Interviewer: The site on this archaeal 6,7-dimethyl-8-ribityllumazine synthase mixes greasy side chains with charged and polar ones, across helices, strands and loops. How does a nanobody cover the first kind without stranding the second away from water?

The target sequence: MSKKYKIGMVAAEFNFEVTSLMIQRAEAEADFLDVEISRRILVPGVFDMPLAIKTLLKDPEIDAVITLGAVIQGETKHDEVVVAQASRKIMDLSMDFDKPVAFGVTGPGMTELQALDRIEKGRDVVDVVVKMLKRLEGQ

The starting nanobody: QVQLVESGGGLVQAGGSLRLSCAASGITERPVAMAWYRQDPGKQRALVARIFLSGRIFYDDSVKGRFTISRDNAKNTVHLQMNSLKPEDTAVYYCNALSKSTLRLYWGQGTQVTVSS

Folding the sequences together gives this model.
């Protein structure tokens, strides 16, 4: 008998063509691992992710959260600060709710090959949260 | 209820052509991307071609120059023009579409393409 994990997903709307490919890879991996992406929230940008993540973590039916987004080519250092602050807050939220949260936001500067490499992060974030869930519950 | 229906598959001789079509219904907004995948027995589905609402297109290297993807955004329909077909193009072809409003990827039932020598 196995527990079927339920994963919440937060996806960023900016650069959604790239994010959409990451979502597809995440769906494929969730299907392969027999886990459910049961709730999904679209947010305008990476800065807006922490509130959506908190909303999902408060749900007792959600075991873990994945985030998916692509940062367009940065025109200023502001984008770097926003990503760093979001990443920091995401770690805090994971600890506060005792649930894994995987950071699936990729950087700017995409060629076709780079976009393909970055899209694989969608698979990786699902793998990471499932591994964390299994290993922590084994304790 | 979202439904994707593929059509246009069949049997064709090597060197021939087929045009696959996929109509999406029950989607409340135009999909951000529509794509064609193929599945060989015992393998995972593999991307053949994708077209975004923006018009940006991706092809797998094995089909570049032979296949052309297009979409009719008004009808939420995607087409795959398959020219210069080879026996190795034989597979079940699936259409998919990603909905931005649901963040879900929807799949069709598949259509068989068989290329005989």
């Amino acid at each position: 008998m196995s527990k079927k994990y339920k994963i919440g997903m937060v996806a960023a709307e900016f650069n959604f063509e790239v994010t959409s490919l990451m979502i597809q890879r995440a769906e494929a991996e969730a299907d392969f691992l027999d886990v459910e992406i049961s709730r999904r929230i679209l947010v305008p940008g990476v800065f807006d992710m922490p509130l959506a993540i908190k909303t999902l973590l408060k749900d007792p039916e959600i075991d873990a959260v994945i985030t998916l987004g692509a940062v367009i080519q940065g025109e200023t250092k502001h984008d770097e600060v926003v990503v760093a602050q979001a990443s920091r807050k995401i770690m805090d939220l994971s600890m506060d709710f005792d649930k894994p949260v995987a950071f699936g936001v990729t950087g700017p500067g995409m060629t076709e090959l780079q976009a393909l490499d970055r899209i694989e992060k969608g698979r990786d974030v699902v793998d990471v949260v499932v591994k964390m869930l299994k290993r922590l519950e084994g304790q | 209820q979202v439904q994707l229906v593929e059509s246009g598959g069949g049997l064709v001789q090597a060197g021939g052509s087929l045009r696959l079509s996929c109509a999406a219904s029950g989607i409340t907004e135009r999909p951000v991307a529509m794509a064609w995948y193929r599945q060989d027995p015992g393998k995972q589905r593999a991307l053949v071609a994708r077209i975004f609402l923006s018009g940006r297109i991706f092809y797998d290297d094995s089909v570049k120059g032979r296949f052309t993807i297009s979409r009719d955004n008004a009808k939420n329909t995607v087409h795959l023009q398959m020219n210069s077909l080879k026996p190795e193009d034989t597979a079940v072809y699936y259409c998919n579409a990603l909905s931005k409003s649901t963040l879900r990827l929807y799949w069709g039932q598949g259509t068989q393409v068989t290329v005989s020598s």

Designer: We can take that substitution by substitution, comparing each trial with the baseline, the leading design at that point. All structures here are modelled, so every effect on binding is a prediction. Numbering runs sequentially along each chain, without an antibody scheme, and substitutions are always in the nanobody.

Interviewer: The first trial pairs Phe58Tyr in CDR2 with Thr102Asn in CDR3. What do the original residues touch?

Designer: Phe58 has no consistent partner, and Thr102 only grazes target Arg40. The pair is predicted to bind worse. The variant has no reliable placement on the target, and such sparse contacts don't explain why.

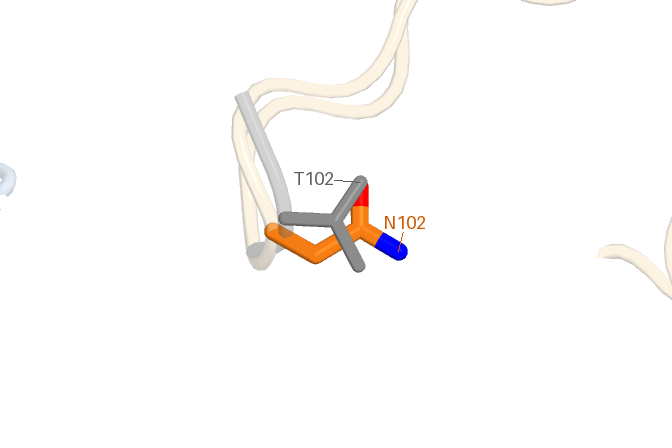
Thr102Asn, with no target residue near enough to draw; close-ups show old side chains in gray, new ones in orange and target residues in blue. Dashes in these pictures mark polar contacts in a single prediction; a bond that most other predictions lack is treated as absent in the text.

Interviewer: What about Ala33Asn in CDR1?

Designer: Ala33 makes no lasting contact. With asparagine, the modelled interaction gets stronger. Asn33 hydrogen-bonds to target Ser20, and nanobody Val32 gains contact with target Glu17. The amide probably reaches a polar partner that a methyl cannot use. This becomes the baseline.

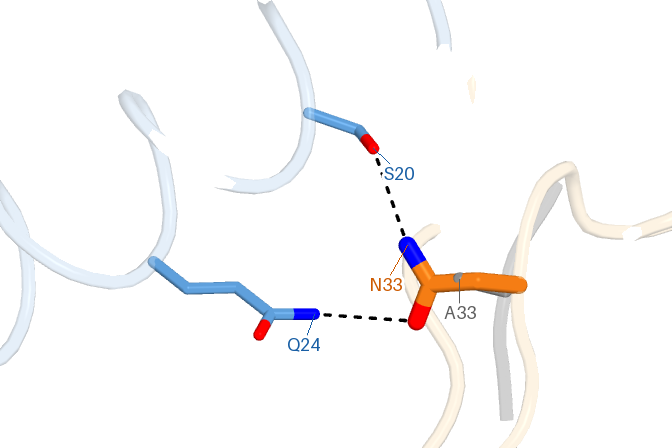
Ala33Asn with target Ser20 and Gln24.

Interviewer: And Leu53Phe with Arg56Leu, both in CDR2?

Designer: Leu53 brushes target Glu17. Arg56, which paired with Glu17 in the starting design, now forms a salt bridge with target Glu112. The combination is predicted to be damaging. Neither new residue finds a steady partner. Losing the charge pair is a plausible cause, though the phenylalanine may contribute.

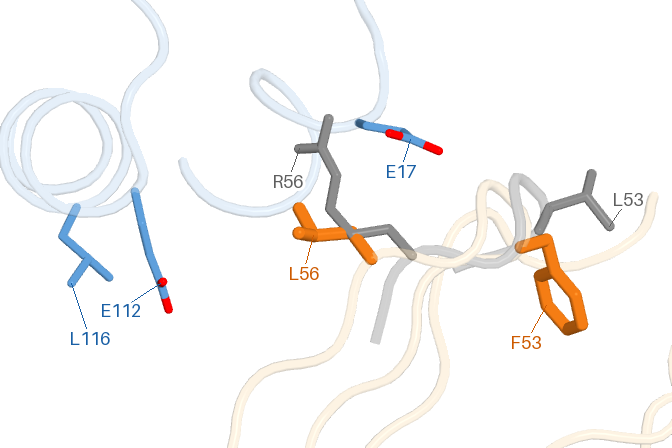
Arg56Leu and Leu53Phe with target Glu17, Glu112 and Leu116.

Interviewer: What happens with Lys100Asn in CDR3?

Designer: Lys100 lies against target Glu13, Phe16 and Leu42, and forms a salt bridge with Glu13. The variant is predicted to bind far worse, and its position becomes uncertain. Lysine offers a long hydrocarbon stem and a charged tip, and short, neutral asparagine probably replaces neither.

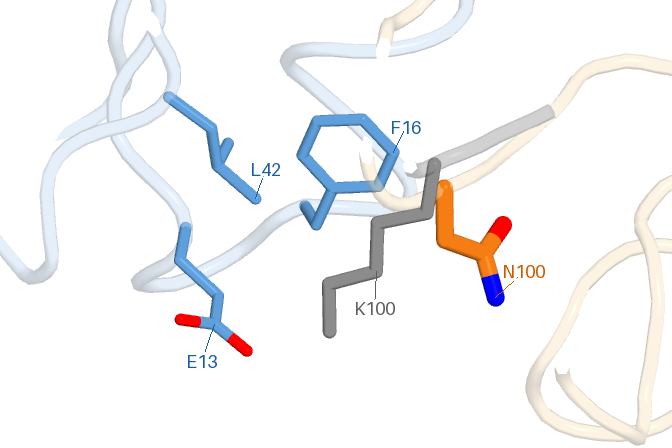
Lys100Asn, laid onto the baseline pose, with target Glu13, Phe16 and Leu42.

Interviewer: How does Leu53Tyr fare?

Designer: Leu53 has only that glancing contact with target Glu17, yet the modelled interaction gets much weaker. No dependable complex emerges. An aromatic ring might crowd the loop, but the contacts don't establish that.

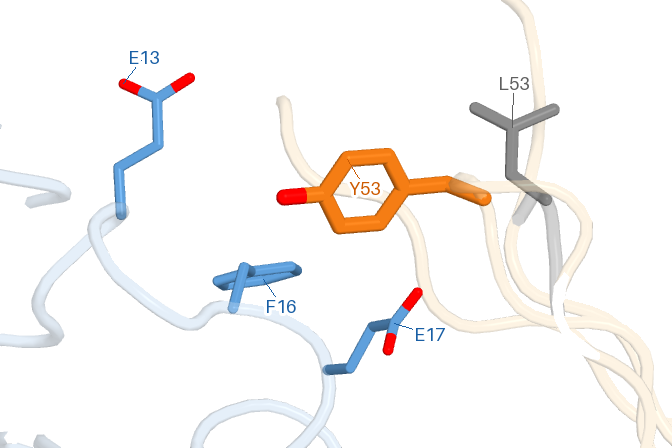
Leu53Tyr with target Glu13, Phe16 and Glu17.

Interviewer: Take Ser54Gly in CDR2 with Leu103Phe in CDR3.

Designer: Ser54 hydrogen-bonds to target Glu17 through side chain and backbone. Leu103 nestles among target Met9, Phe16, Arg40, Ile41 and Leu42, with a backbone hydrogen bond to Arg40. Changing both is predicted to be severely damaging, and leaves the binding arrangement unresolved. The missing hydroxyl or the bulkier ring could be responsible.

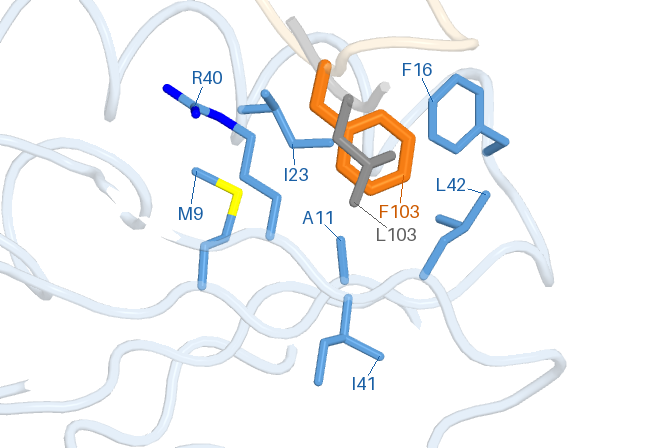
Leu103Phe with target residues including Met9, Phe16, Arg40 and Leu42.

Interviewer: Suppose Leu53Phe comes with Arg56Ser.

Designer: Again that alters the light touch on target Glu17 and the salt bridge to target Glu112. This design is predicted to bind much worse, with no trustworthy placement. Both variants carrying Phe53 also lose the positive charge at 56, so the ring's own effect stays unknown.

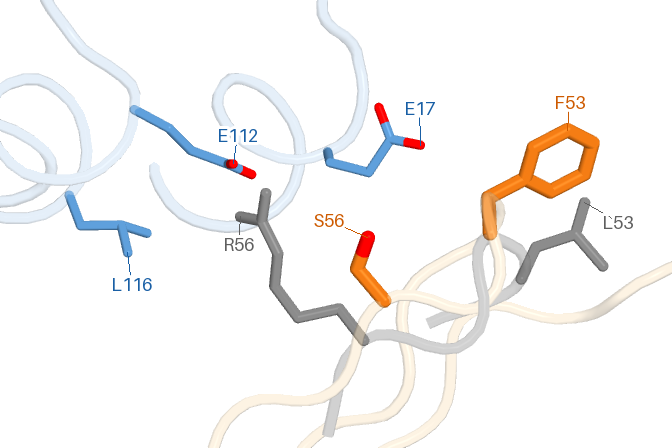
Arg56Ser and Leu53Phe with target Glu17, Glu112 and Leu116.

Interviewer: What does Ser54Val do?

Designer: It replaces the serine that hydrogen-bonds to target Glu17, and the modelled interaction gets weaker. Val54 hardly reaches Glu17, and nanobody Leu98 loses contact with target Ser20. The carboxylate seems to favor a hydroxyl donor, which valine, like glycine, lacks.

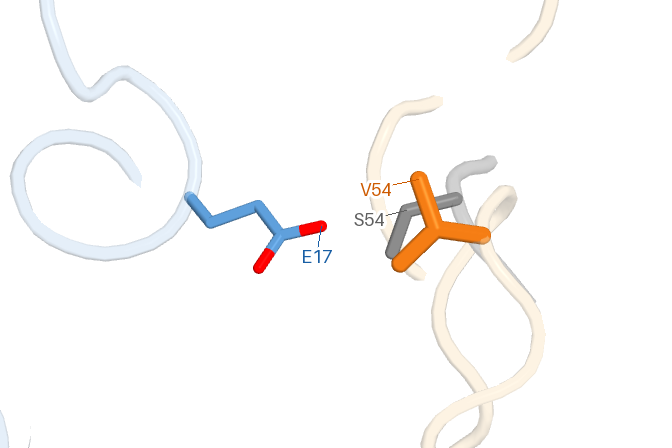
Ser54Val with target Glu17.

Interviewer: And Leu103Asp?

Designer: Leu103 occupies the largely hydrophobic patch around target Met9, Phe16 and Leu42. Aspartate is predicted to be very damaging, and the nanobody has no settled position. Burying a carboxylate there probably costs more than nearby target Arg40 can repay.

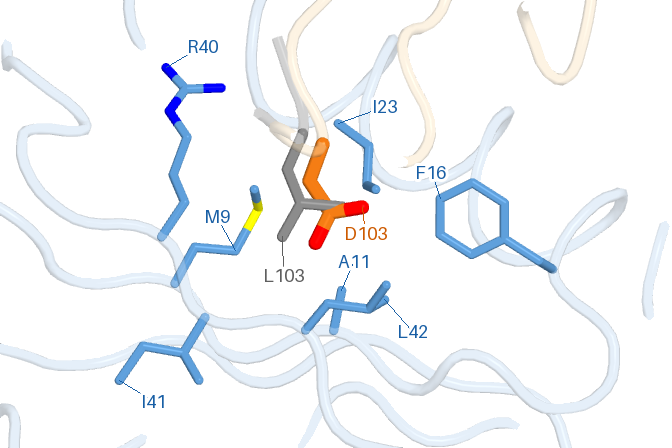
Leu103Asp, laid onto the baseline pose, with target residues including Met9, Phe16, Arg40 and Leu42.

Interviewer: How about Leu103Gln, which is uncharged?

Designer: Leucine's contacts with the same patch are at stake, and this variant too is predicted to bind far worse. Its placement is unreliable. That suggests a polar group is unwelcome even without a charge.

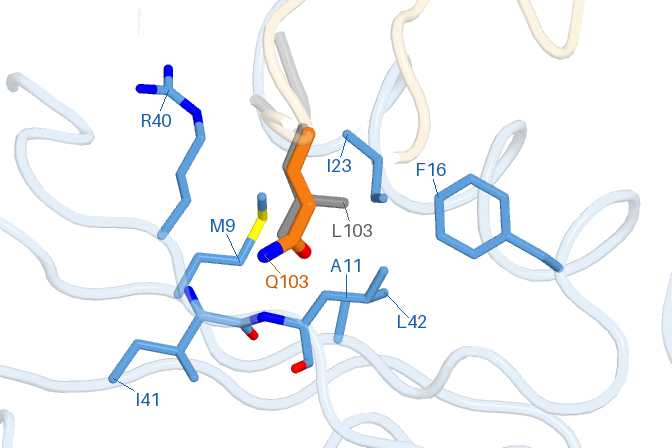
Leu103Gln with target residues including Met9, Phe16, Ile41 and Leu42.

Interviewer: What of Phe52Ile in CDR2 with Leu103Glu?

Designer: Phe52 rests against target Glu17 and Leu21, while Leu103 sits in its patch. The modelled interaction gets far weaker, with no convincing arrangement of the chains. Glutamate fits the pattern of polar residues at 103, so we can't judge isoleucine separately.

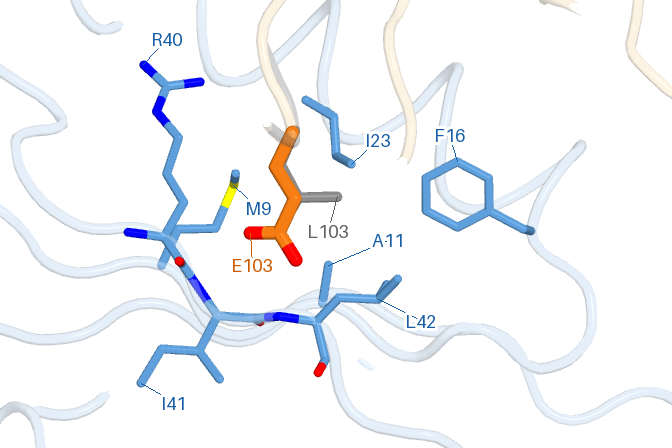
Leu103Glu, laid onto the baseline pose, with target residues including Met9, Phe16, Arg40 and Leu42.

Interviewer: Consider Arg50Lys with Phe52Leu, both in CDR2.

Designer: Arg50 touches target Leu21 and hydrogen-bonds to target Gln24, and Phe52 covers target Glu17 and Leu21. Together the substitutions are predicted to bind worse. Lys50 keeps the hydrogen bond but loses Leu21, while Leu52 keeps both partners. The smaller side chains may cover the helix less well, though neither can be singled out.

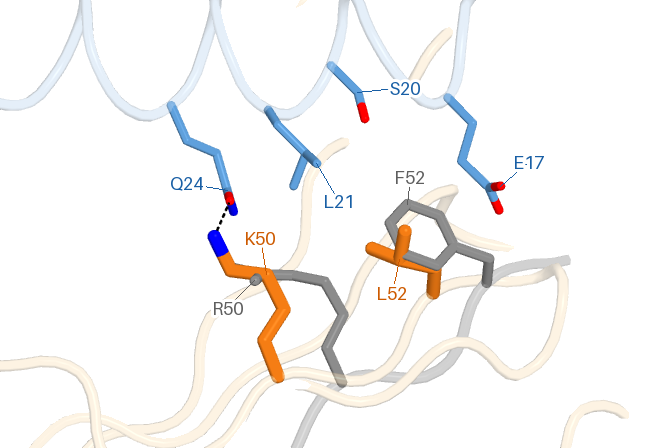
Phe52Leu and Arg50Lys with target Glu17, Ser20, Leu21 and Gln24.

Interviewer: What about Leu105Ser in CDR3?

Designer: Leu105 leans against target Gln24. Serine is predicted to be highly advantageous. It keeps that contact and hydrogen-bonds to target Glu27 through side chain and backbone. Elsewhere in the nanobody, Asn96 gains a hydrogen bond to Gln24 as Arg50 loses its own, Leu98 reaches Gln24, and Leu103 reaches target Ile23. A small hydroxyl-bearing residue apparently suits this polar stretch of helix. This is the new baseline.

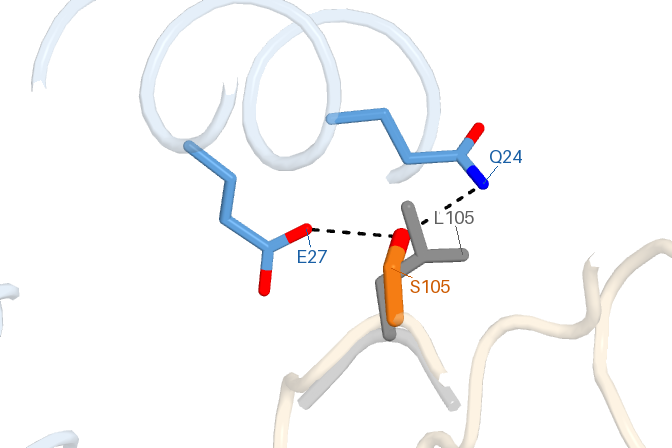
Leu105Ser with target Gln24 and Glu27.

Interviewer: And Phe52Tyr?

Designer: Phe52 still contacts target Glu17 and Leu21. With the added hydroxyl, the design is predicted to bind much worse. Tyr52 retains only Glu17, and nanobody Asn33 loses a hydrogen bond it makes to target Gln24 in this baseline. The hydroxyl may displace the ring from its hydrophobic partner.

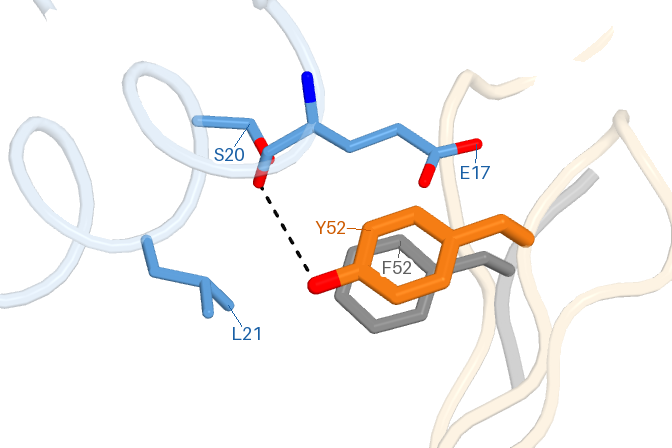
Phe52Tyr with target Glu17, Ser20 and Leu21.

Interviewer: How does Arg50Val compare?

Designer: At this stage Arg50 touches only target Leu21. Valine is predicted to be tolerated, with essentially no change. It keeps the Leu21 contact, while nanobody Tyr37 gains a hydrogen bond to target Gln24 and Leu103 loses target Ile23. Covering Leu21 may matter more than charge here, which would also fit the lysine variant. The baseline keeps arginine.

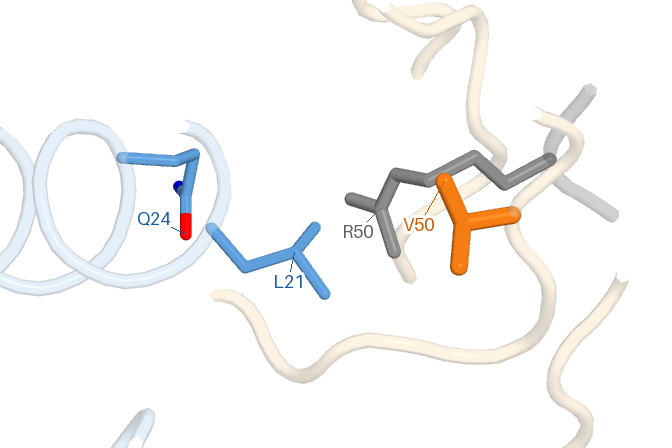
Arg50Val with target Leu21 and Gln24.

Interviewer: What about Arg56Lys with Ser105Thr?

Designer: Arg56 pairs with target Glu112, and Ser105 touches target Gln24 and hydrogen-bonds to target Glu27. The double substitution is predicted to bind better. Lys56 preserves the salt bridge, and Thr105 keeps the Glu27 bonds while adding one to Gln24. In the nanobody, Arg50 regains its bond to Gln24 and Ser54 its backbone bond to target Glu17, although Asn96 loses Gln24 and Leu103 loses target Ile23. Both substitutions conserve the existing chemistry and may refine the fit, but the credit can't be divided. Both enter the baseline.

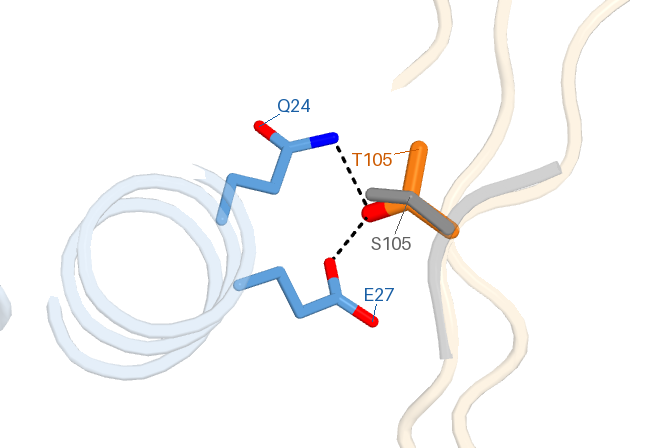
Ser105Thr with target Gln24 and Glu27.

Interviewer: What does Val32Phe do in CDR1?

Designer: Val32 sits against target Phe16 and Glu17. The larger residue is predicted to be strongly damaging. Phe32 adds target Ser20, and nanobody Tyr37 bonds to target Gln24. However, Ser54 loses its backbone bond to Glu17, Leu98 its contact with Gln24, and Thr105 its bond to Gln24. The ring probably nudges the other loops out of place.

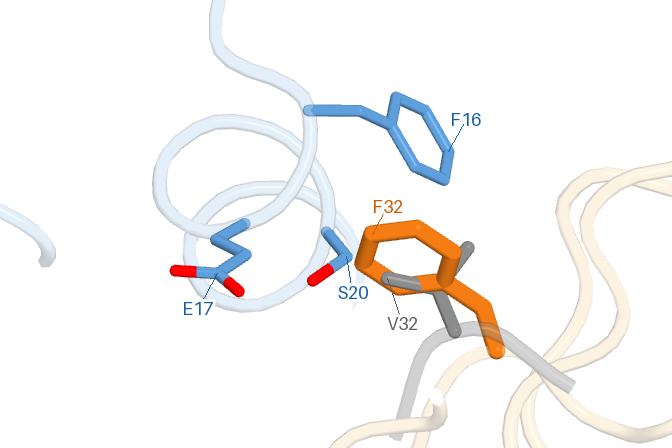
Val32Phe with target Phe16, Glu17 and Ser20.

Interviewer: And Leu103Tyr?

Designer: Leu103 still contacts target Met9, Phe16, Arg40, Ile41 and Leu42. With tyrosine, the modelled interaction gets much weaker. The backbone bond to Arg40 survives, but the side chain keeps only Leu42. Nanobody Val32 loses target Glu17, Arg50 its bond to target Gln24, and Ser54 its backbone bond to Glu17. The patch seems to select for a compact aliphatic shape as well as low polarity.

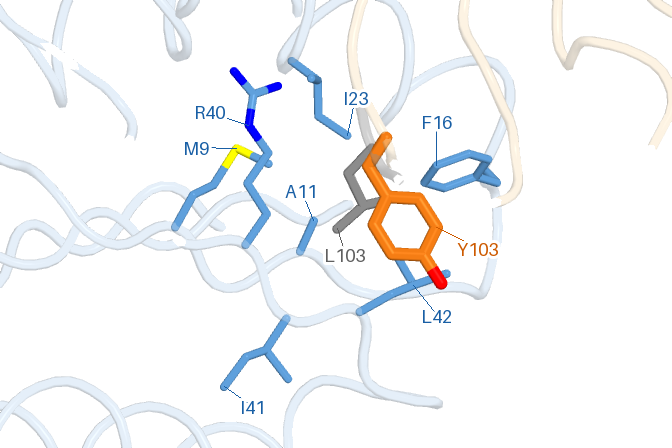
Leu103Tyr with target residues including Met9, Phe16, Arg40 and Leu42.

Interviewer: Which design leads overall?

Designer: The one carrying Ala33Asn, Arg56Lys and Leu105Thr relative to the start. It is predicted to bind far better than the starting nanobody, with a confidently modelled interface.

Its sequence: QVQLVESGGGLVQAGGSLRLSCAASGITERPVNMAWYRQDPGKQRALVARIFLSGKIFYDDSVKGRFTISRDNAKNTVHLQMNSLKPEDTAVYYCNALSKSTLRTYWGQGTQVTVSS

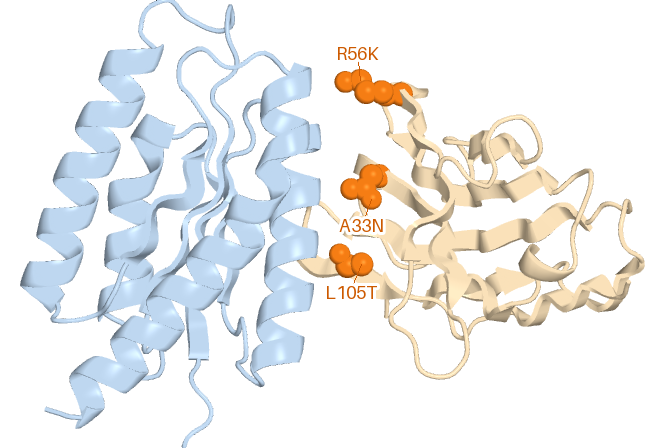
The whole final complex, with the target in pale blue, the nanobody in pale orange and side chains that differ from the start as orange spheres.

Interviewer: So what does this target want from a binder?

Designer: The predictions favor a hydrophobic anchor with well-matched polar contacts around it. Nanobody Leu103 fills the patch at target Met9, Phe16 and Leu42, Phe52 covers target Leu21, Leu98 lies along the helix, and compact Val32 fits beside target Phe16. Long, positive side chains at nanobody positions 100 and 56 meet target Glu13 and Glu112. Small hydrogen-bonding residues supply the rest: Asn33 for target Ser20, Ser54 for target Glu17, and serine or threonine at 105 for target Glu27. Position 50 accepts arginine or valine, both touching Leu21.

The predictions argue against polar or aromatic residues at 103, a large ring at 32, tyrosine at 52 or 53, and removing the hydroxyl at 54 or the charge at 100, and probably that at 56 too.